Editing a minibinder against a VapC toxin

The target is a type II toxin-antitoxin system VapC family toxin from Bacteroidota.

Target sequence: MNGNKVVLDSNIIIYLTKKQVEGTFLLNYDEVYVSIVAYMEVLGFHFTDPQEQQGTEEFLRQVEIIHTDFLIADFVIGYRKTRKIKLPDAITLATARRLNADLITVNEQDFRGLDPLVRIVVPPLIDR

Starting binder: NDPDPNDPVFRALDALGWAETLAPILDSDDVAEAAERKGNYTPRQIRRLRRFRDYVRAKRAAAQ

This is the structural model for those sequences.
Amino acid sequence: MNGNKVVLDSNIIIYLTKKQVEGTFLLNYDEVYVSIVAYMEVLGFHFTDPQEQQGTEEFLRQVEIIHTDFLIADFVIGYRKTRKIKLPDAITLATARRLNADLITVNEQDFRGLDPLVRIVVPPLIDR
Amino acid sequence: NDPDPNDPVFRALDALGWAETLAPILDSDDVAEAAERKGNYTPRQIRRLRRFRDYVRAKRAAAQ
Repeated sequence: MNGNKVVLDSNIIIYLTKKQVEGTFLLNYDEVYVSIVAYMEVLGFHFTDPQEQQGTEEFLRQVEIIHTDFLIADFVIGYRKTRKIKLPDAITLATARRLNADLITVNEQDFRGLDPLVRIVVPPLIDR
Repeated sequence: NDPDPNDPVFRALDALGWAETLAPILDSDDVAEAAERKGNYTPRQIRRLRRFRDYVRAKRAAAQ
């Protein structure tokens, strides 16, 4: 079976919680991953609505959290030698590369052209 | 080829309340027609929406 794998950046998870992006994009994937850095960013986000906080915590229990290992670190080192990129963004991109996964983000510009083997996907925003 | 009604993607969507948000599609007589009317879903997404409906229905039945 071909793996349809996705890594979500932290902002996508927040947008999913707040219904600011169509969650149906996840239906294209068999495996959903979140880097440990994105996990920390999401749970460090202040949700004023307790139901949003609880739902986000439950969501993160359903997806696979990827710790940074030396293979991911090697990709990060390469990215940061090539381009000025923030460390959390580099770790998220390297996690997608390590897993042969798509990266879903609201900010394609931060990643565009840095790793041609990682497909960057920007889902449509929900207009409210 | 979406065989598992306990698919972790369905549990993840359910955790964020997407079963309720998608109810107009999931509760329709024809999920594919409702989805096509609502947006540009891929055939894979439409097949997975039917399975998500089955997941939601099974969960509701188990809660009663």

None of these binders has been made or tested, and all structures and binding outcomes are computed.

How do the binder edits F10I+R11H+A12R+T42H affect the predicted favourability of binding? It goes down. Binder R12 reaches beyond the alanine's partner, target F59, to V32 and Q62. But I10 loses hold of target L27, and the histidines give up hydrogen bonds to target Q62 and N28. Those losses may outweigh the gain. The starting design remains the parent, the design on which each step builds.

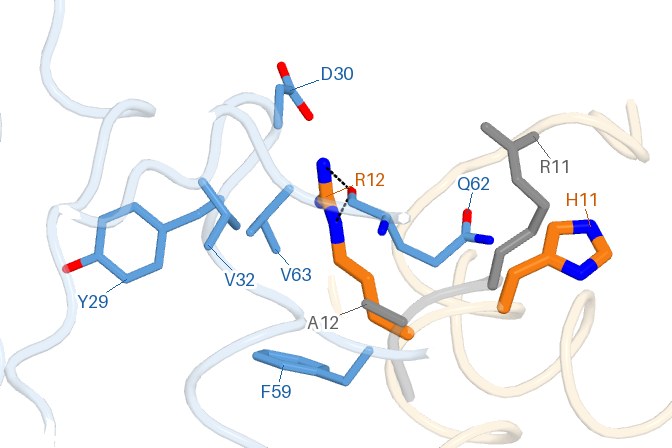
Binder edits A12R+R11H near target V32, F59 and Q62, with old side chains in gray, new ones in orange and target residues in blue. Dashes in these pictures mark polar contacts in a single prediction; the text follows the consensus of the predictions, so the two can differ.

What is the verdict on A12G+L13I? Detrimental, as modelled. Binder L13 lies against target G23, L26 and L27, while isoleucine, which branches closer to the backbone, misses G23. Binder G12 only grazes target F59, and binder A15 loses it too. The first helix seems to fit less snugly, and the parent stays.

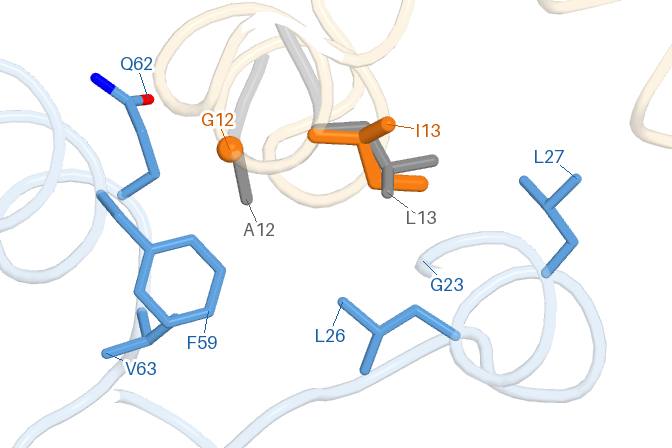
Binder edits L13I+A12G near target G23, L26, L27 and F59.

With L13V+L16N+T42Q+Q45T, is binding tightened or loosened? Greatly loosened, the prediction says, so none is kept. Binder L16 nestles among target L16, T17, G55 and F59. Polar asparagine keeps the backbone hydrogen bond to target K19 but loses most of that packing. Binder V13 falls short of target G23, and T45 drops the hydrogen bond to target T24's backbone. Binder Q42 still bonds to target N28, making it the least likely culprit.

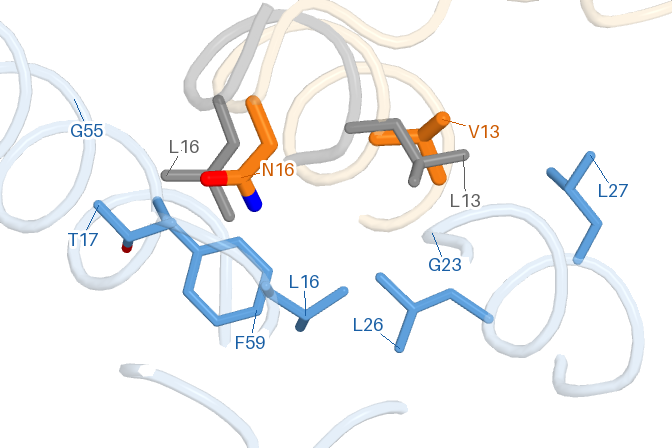
Binder edits L16N+L13V near target L16, T17, G23, L26, L27 and F59.

What do P8V+T21E do to the computed favourability of binding? It goes up. Binder T21 only brushes target K19, whereas E21 rests against it and forms a salt bridge with target R128. An acid suits these basic neighbours and is the likelier source of the gain, since binder V8 is as marginal to target Q62 as the proline it replaces. Both edits enter the new parent.

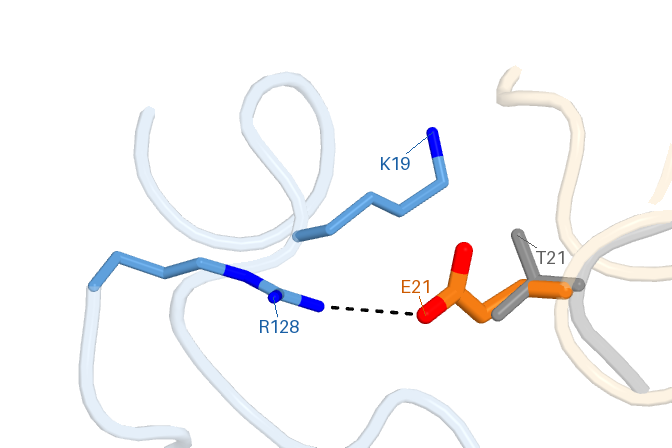
Binder edit T21E near target K19 and R128.

And the verdict on F10L+E21R+L22R+R44H? Predicted to be detrimental, leaving the parent in place. Reversing the charge at binder position 21 removes the salt bridge to target R128. Binder R22 gains one with target E22 but abandons T24. Binder H44 loses the arginine's bonds to target D30 and the N28 backbone, and L10 hardly reaches target L27. One new charge pair apparently cannot cover all this.

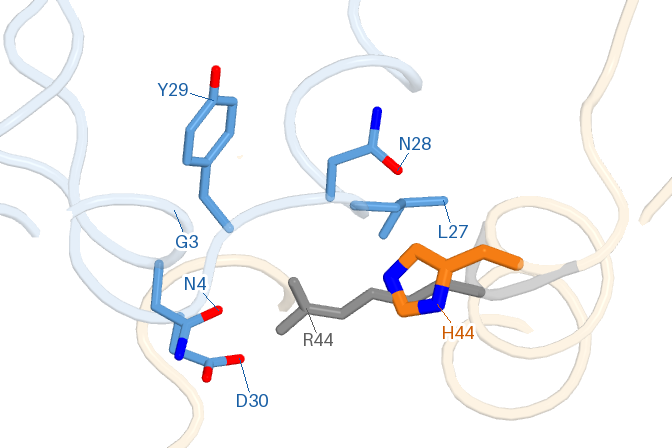
Binder edit R44H near target L27, N28 and D30.

Do V8T+L13A+L16I+L22Q tighten or loosen binding? They loosen it sharply, by the look of the prediction, and are dropped. The binder has no reliable placement, so there are no new contacts to read. The edits replace the leucines that meet target L26, L27, F59 and T24, plausibly stripping away too much fitted hydrophobic surface.

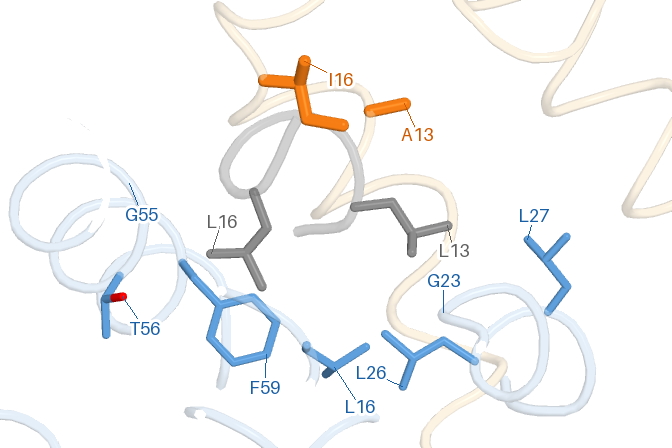
Binder edits L16I+L13A laid onto the parent's pose, near target G23, L26, L27 and F59.

How does predicted favourability respond to V8A+L13A+L22Y+Y41E? It falls steeply, and the parent stands. Again the binding position is uncertain. In the parent, binder L22 and Y41 both touch target T24, and here one grows while the other becomes charged. This step shares L13A with the previous one, which casts suspicion on shrinking that leucine without proving the case.

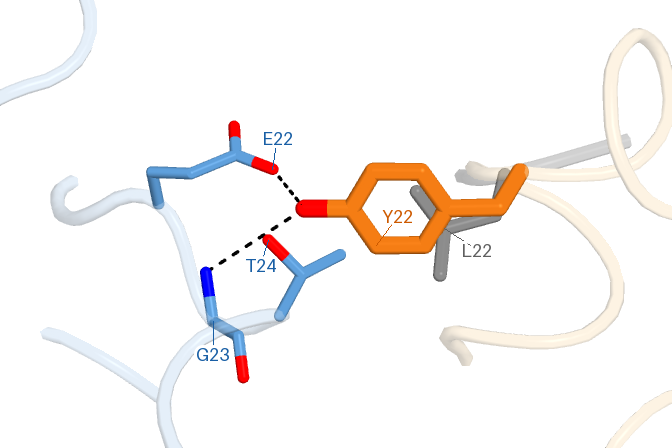
Binder edit L22Y near target E22, G23 and T24.

Where does the verdict fall on P5E+V9I? About neutral in the prediction. Binder I9 extends the valine's contacts with target L26 and D30 to L27, Y29 and V32, while binder E5 loses the proline's faint touch on target D30. Touching more residues brings no evident benefit here, and the parent is unchanged.

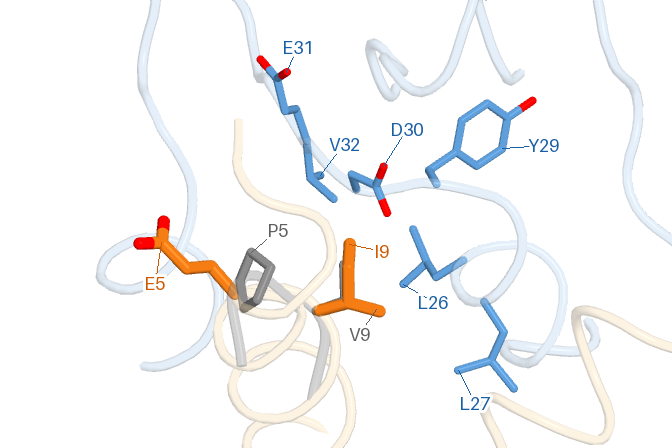
Binder edits V9I+P5E near target L26, L27, Y29, D30 and V32.

With R11K+A12K, is binding tighter or looser? Looser, as computed, so neither is kept. Binder K12 stretches across target V32, F59, Q62 and V63 and hydrogen bonds with Q62. However, K11 loses the arginine's hydrogen bond to that glutamine, and binder L16 slips off target G55. As with A12R, a long side chain at position 12 adds contacts in a design that fares worse, perhaps by nudging the helix.

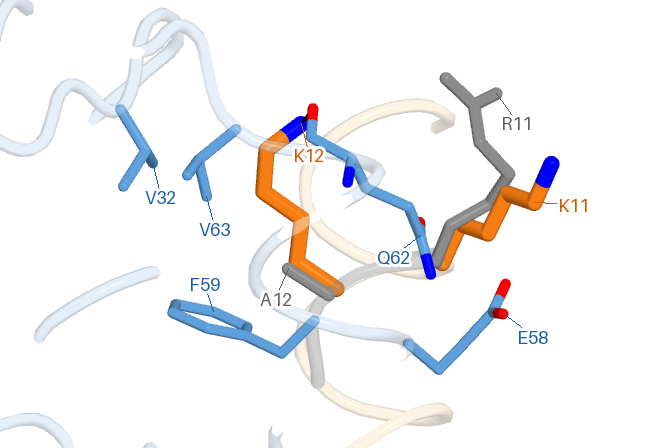
Binder edits A12K+R11K near target V32, F59, Q62 and V63.

How is modelled favourability affected by L16A+R44H+Q45Y+R48K? It goes down, and the parent carries on. Binder A16 is too short to reach target T17, G55 or F59. Binder H44 has no lasting partner, and Y45 loses the hydrogen bond to target T24's backbone. Binder K48 preserves the arginine's bonds to the target L27 and Y29 backbones and its salt bridge with D30, so the cost probably lies with the other edits.

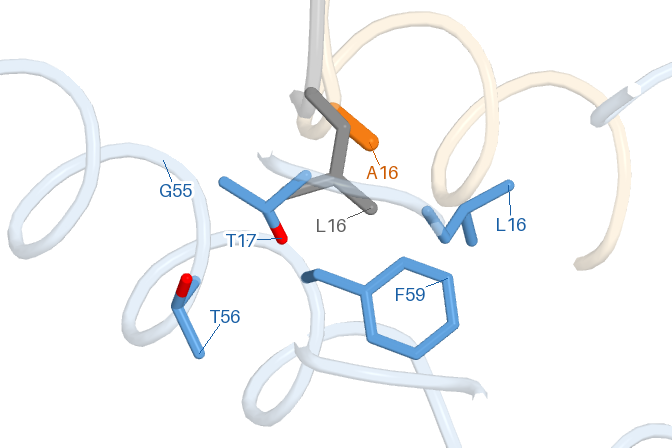
Binder edit L16A near target L16, T17, G55 and F59.

What about the verdict on A12I+R44F+Q45Y+L49T? Strongly detrimental, by prediction, and all are discarded. Binder F44 and Y45 lie against the target around N28, but the hydrogen bonds and salt bridge of the old side chains vanish. Aromatic rings seem poor substitutes beside exposed backbone and an aspartate. Binder T49 also nearly loses target L27, and although I12 adds target V32 and V63, binder A15 and L16 lose F59 and G55 respectively.

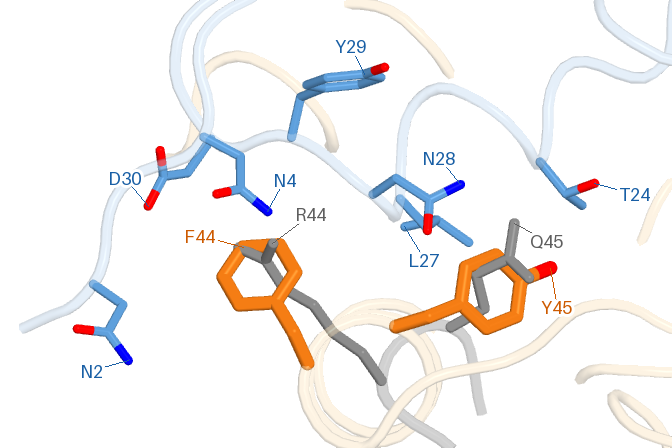
Binder edits R44F+Q45Y near target T24, L27, N28 and D30.

Is binding tightened or loosened by R11T+R48W? Much loosened, judging by the model, so the parent holds. Binder T11 still touches and hydrogen bonds to target Q62, which points to position 48. There tryptophan keeps contact with target L27 but loses the backbone bonds to L27 and Y29 and the salt bridge with D30. This site appears to want a positively charged hydrogen bond donor.

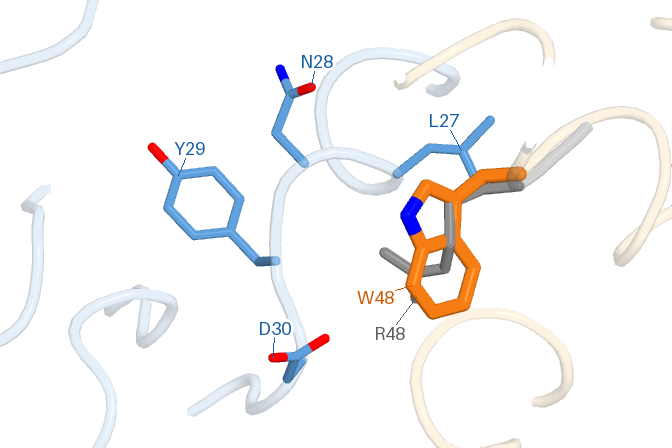
Binder edit R48W near target L27, Y29 and D30.

What happens to predicted favourability with F10A+W18I? It declines, and both edits are left behind. Binder W18 spreads over target L16, K19, V21, E22 and G23, with its ring NH well suited to the hydrogen bond it makes to the target L16 backbone. Isoleucine has no such donor and touches only G23. Binder A10 also lets go of target L27, so either lost ring could matter.

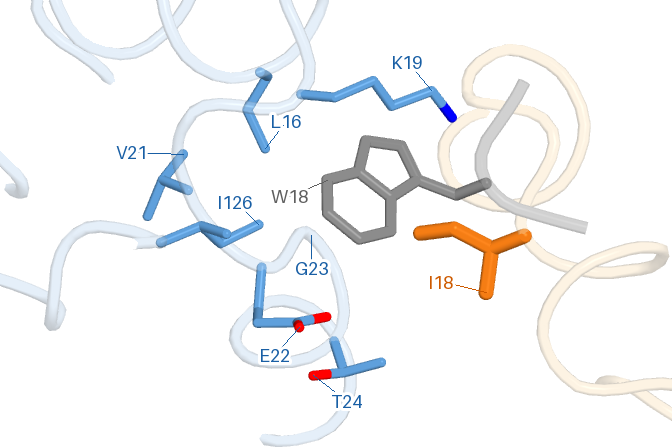
Binder edit W18I near target L16, K19, V21, E22 and G23.

What is the verdict on P5E+V9I+A12G+E20D? Beneficial, according to the prediction, and this becomes the parent. Binder I9 adds target V32, and binder N6 gains a hydrogen bond to target D30's backbone, though binder R44 loses its salt bridge there. Binder G12 only skims the target, and neither E5 nor D20 holds a contact. Since P5E+V9I was about neutral, A12G, E20D or the combination presumably makes the difference, but the contacts don't settle how. The result also suggests that L13I was the liability in the earlier A12G+L13I step.

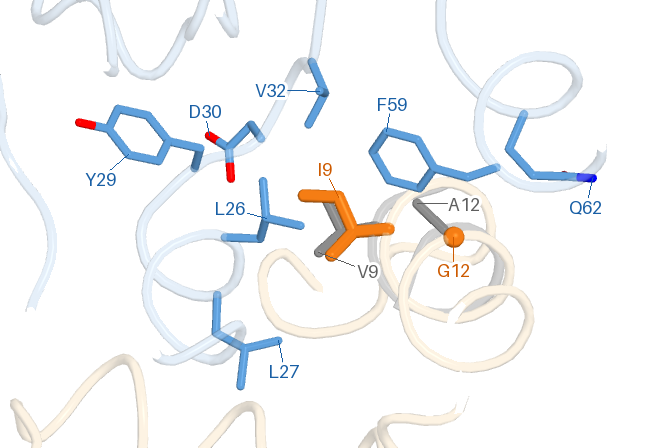
Binder edits V9I+A12G near target L26, D30, V32, F59 and Q62.

With R11G+L13Y+A15L+L22N, does binding tighten or loosen? It is expected to loosen greatly, and the edits are set aside. No dependable bound arrangement emerges. Larger side chains at binder positions 13 and 15 may crowd the target near L26 and F59, while glycine cannot replace binder R11's side-chain bond to target Q62.

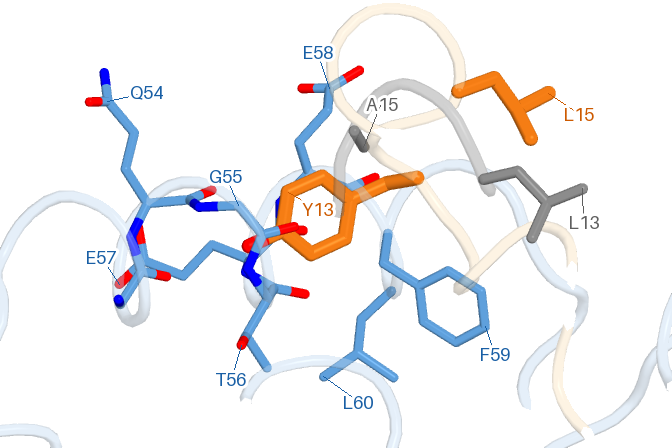
Binder edits L13Y+A15L laid onto the parent's pose, with target G55, E58 and F59 among the residues drawn.

How do L13K+R48K affect the computed favourability of binding? It drops a long way, so the parent is retained. The model cannot place this binder with confidence. Because R48K preserved its contacts in an earlier step, L13K is the stronger suspect: it puts a charge where leucine meets the hydrophobic target residues L26 and L27.

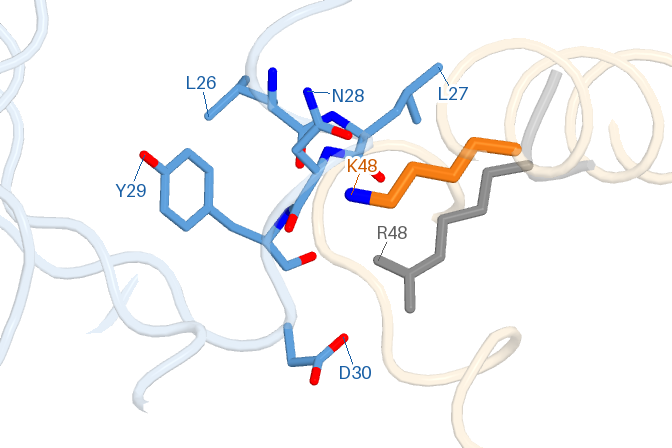
Binder edit R48K laid onto the parent's pose, near target L27, Y29 and D30.

The best design overall carries P5E+P8V+V9I+A12G+E20D+T21E. It is predicted to bind far better than the start, with a confidently modelled interface.

Final binder: NDPDENDVIFRGLDALGWADELAPILDSDDVAEAAERKGNYTPRQIRRLRRFRDYVRAKRAAAQ

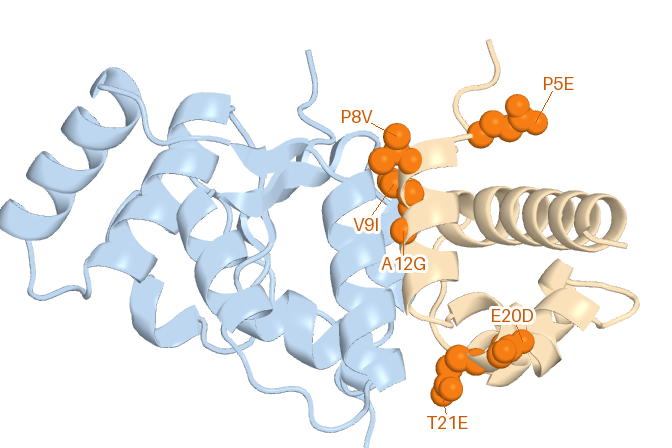
The final complex, with the target in pale blue, the binder in pale orange and side chains that differ from the start as orange spheres.

What does this target want? Edits always came in groups, so each preference is an inference, but the predictions favor a closely fitted hydrophobic centre. Binder L13 covers target G23, L26 and L27, with F10 and L49 also meeting L27, while binder L16 and the small A15 meet target F59. Every design that replaces either L13 or L16 fares worse. Binder W18 supplies a broad ring and a hydrogen bond, and L22 and Y41 cover target T24.

Around that centre, the predictions favor polar side chains with specific partners. Binder T42, R44, Q45 and R48 hydrogen bond along the target from T24 to Y29, much of it to backbone, and R48 pairs with target D30. Binder position 11 suits a hydrogen bond partner for target Q62, position 21 an acid near target K19 and R128, and position 9 valine or isoleucine. Position 12 seems best kept small. The predictions argue against shrinking the central leucines or making them polar, trading the donors at 44, 45 and 48 for aromatic rings, and adding bulk merely to touch more of the target.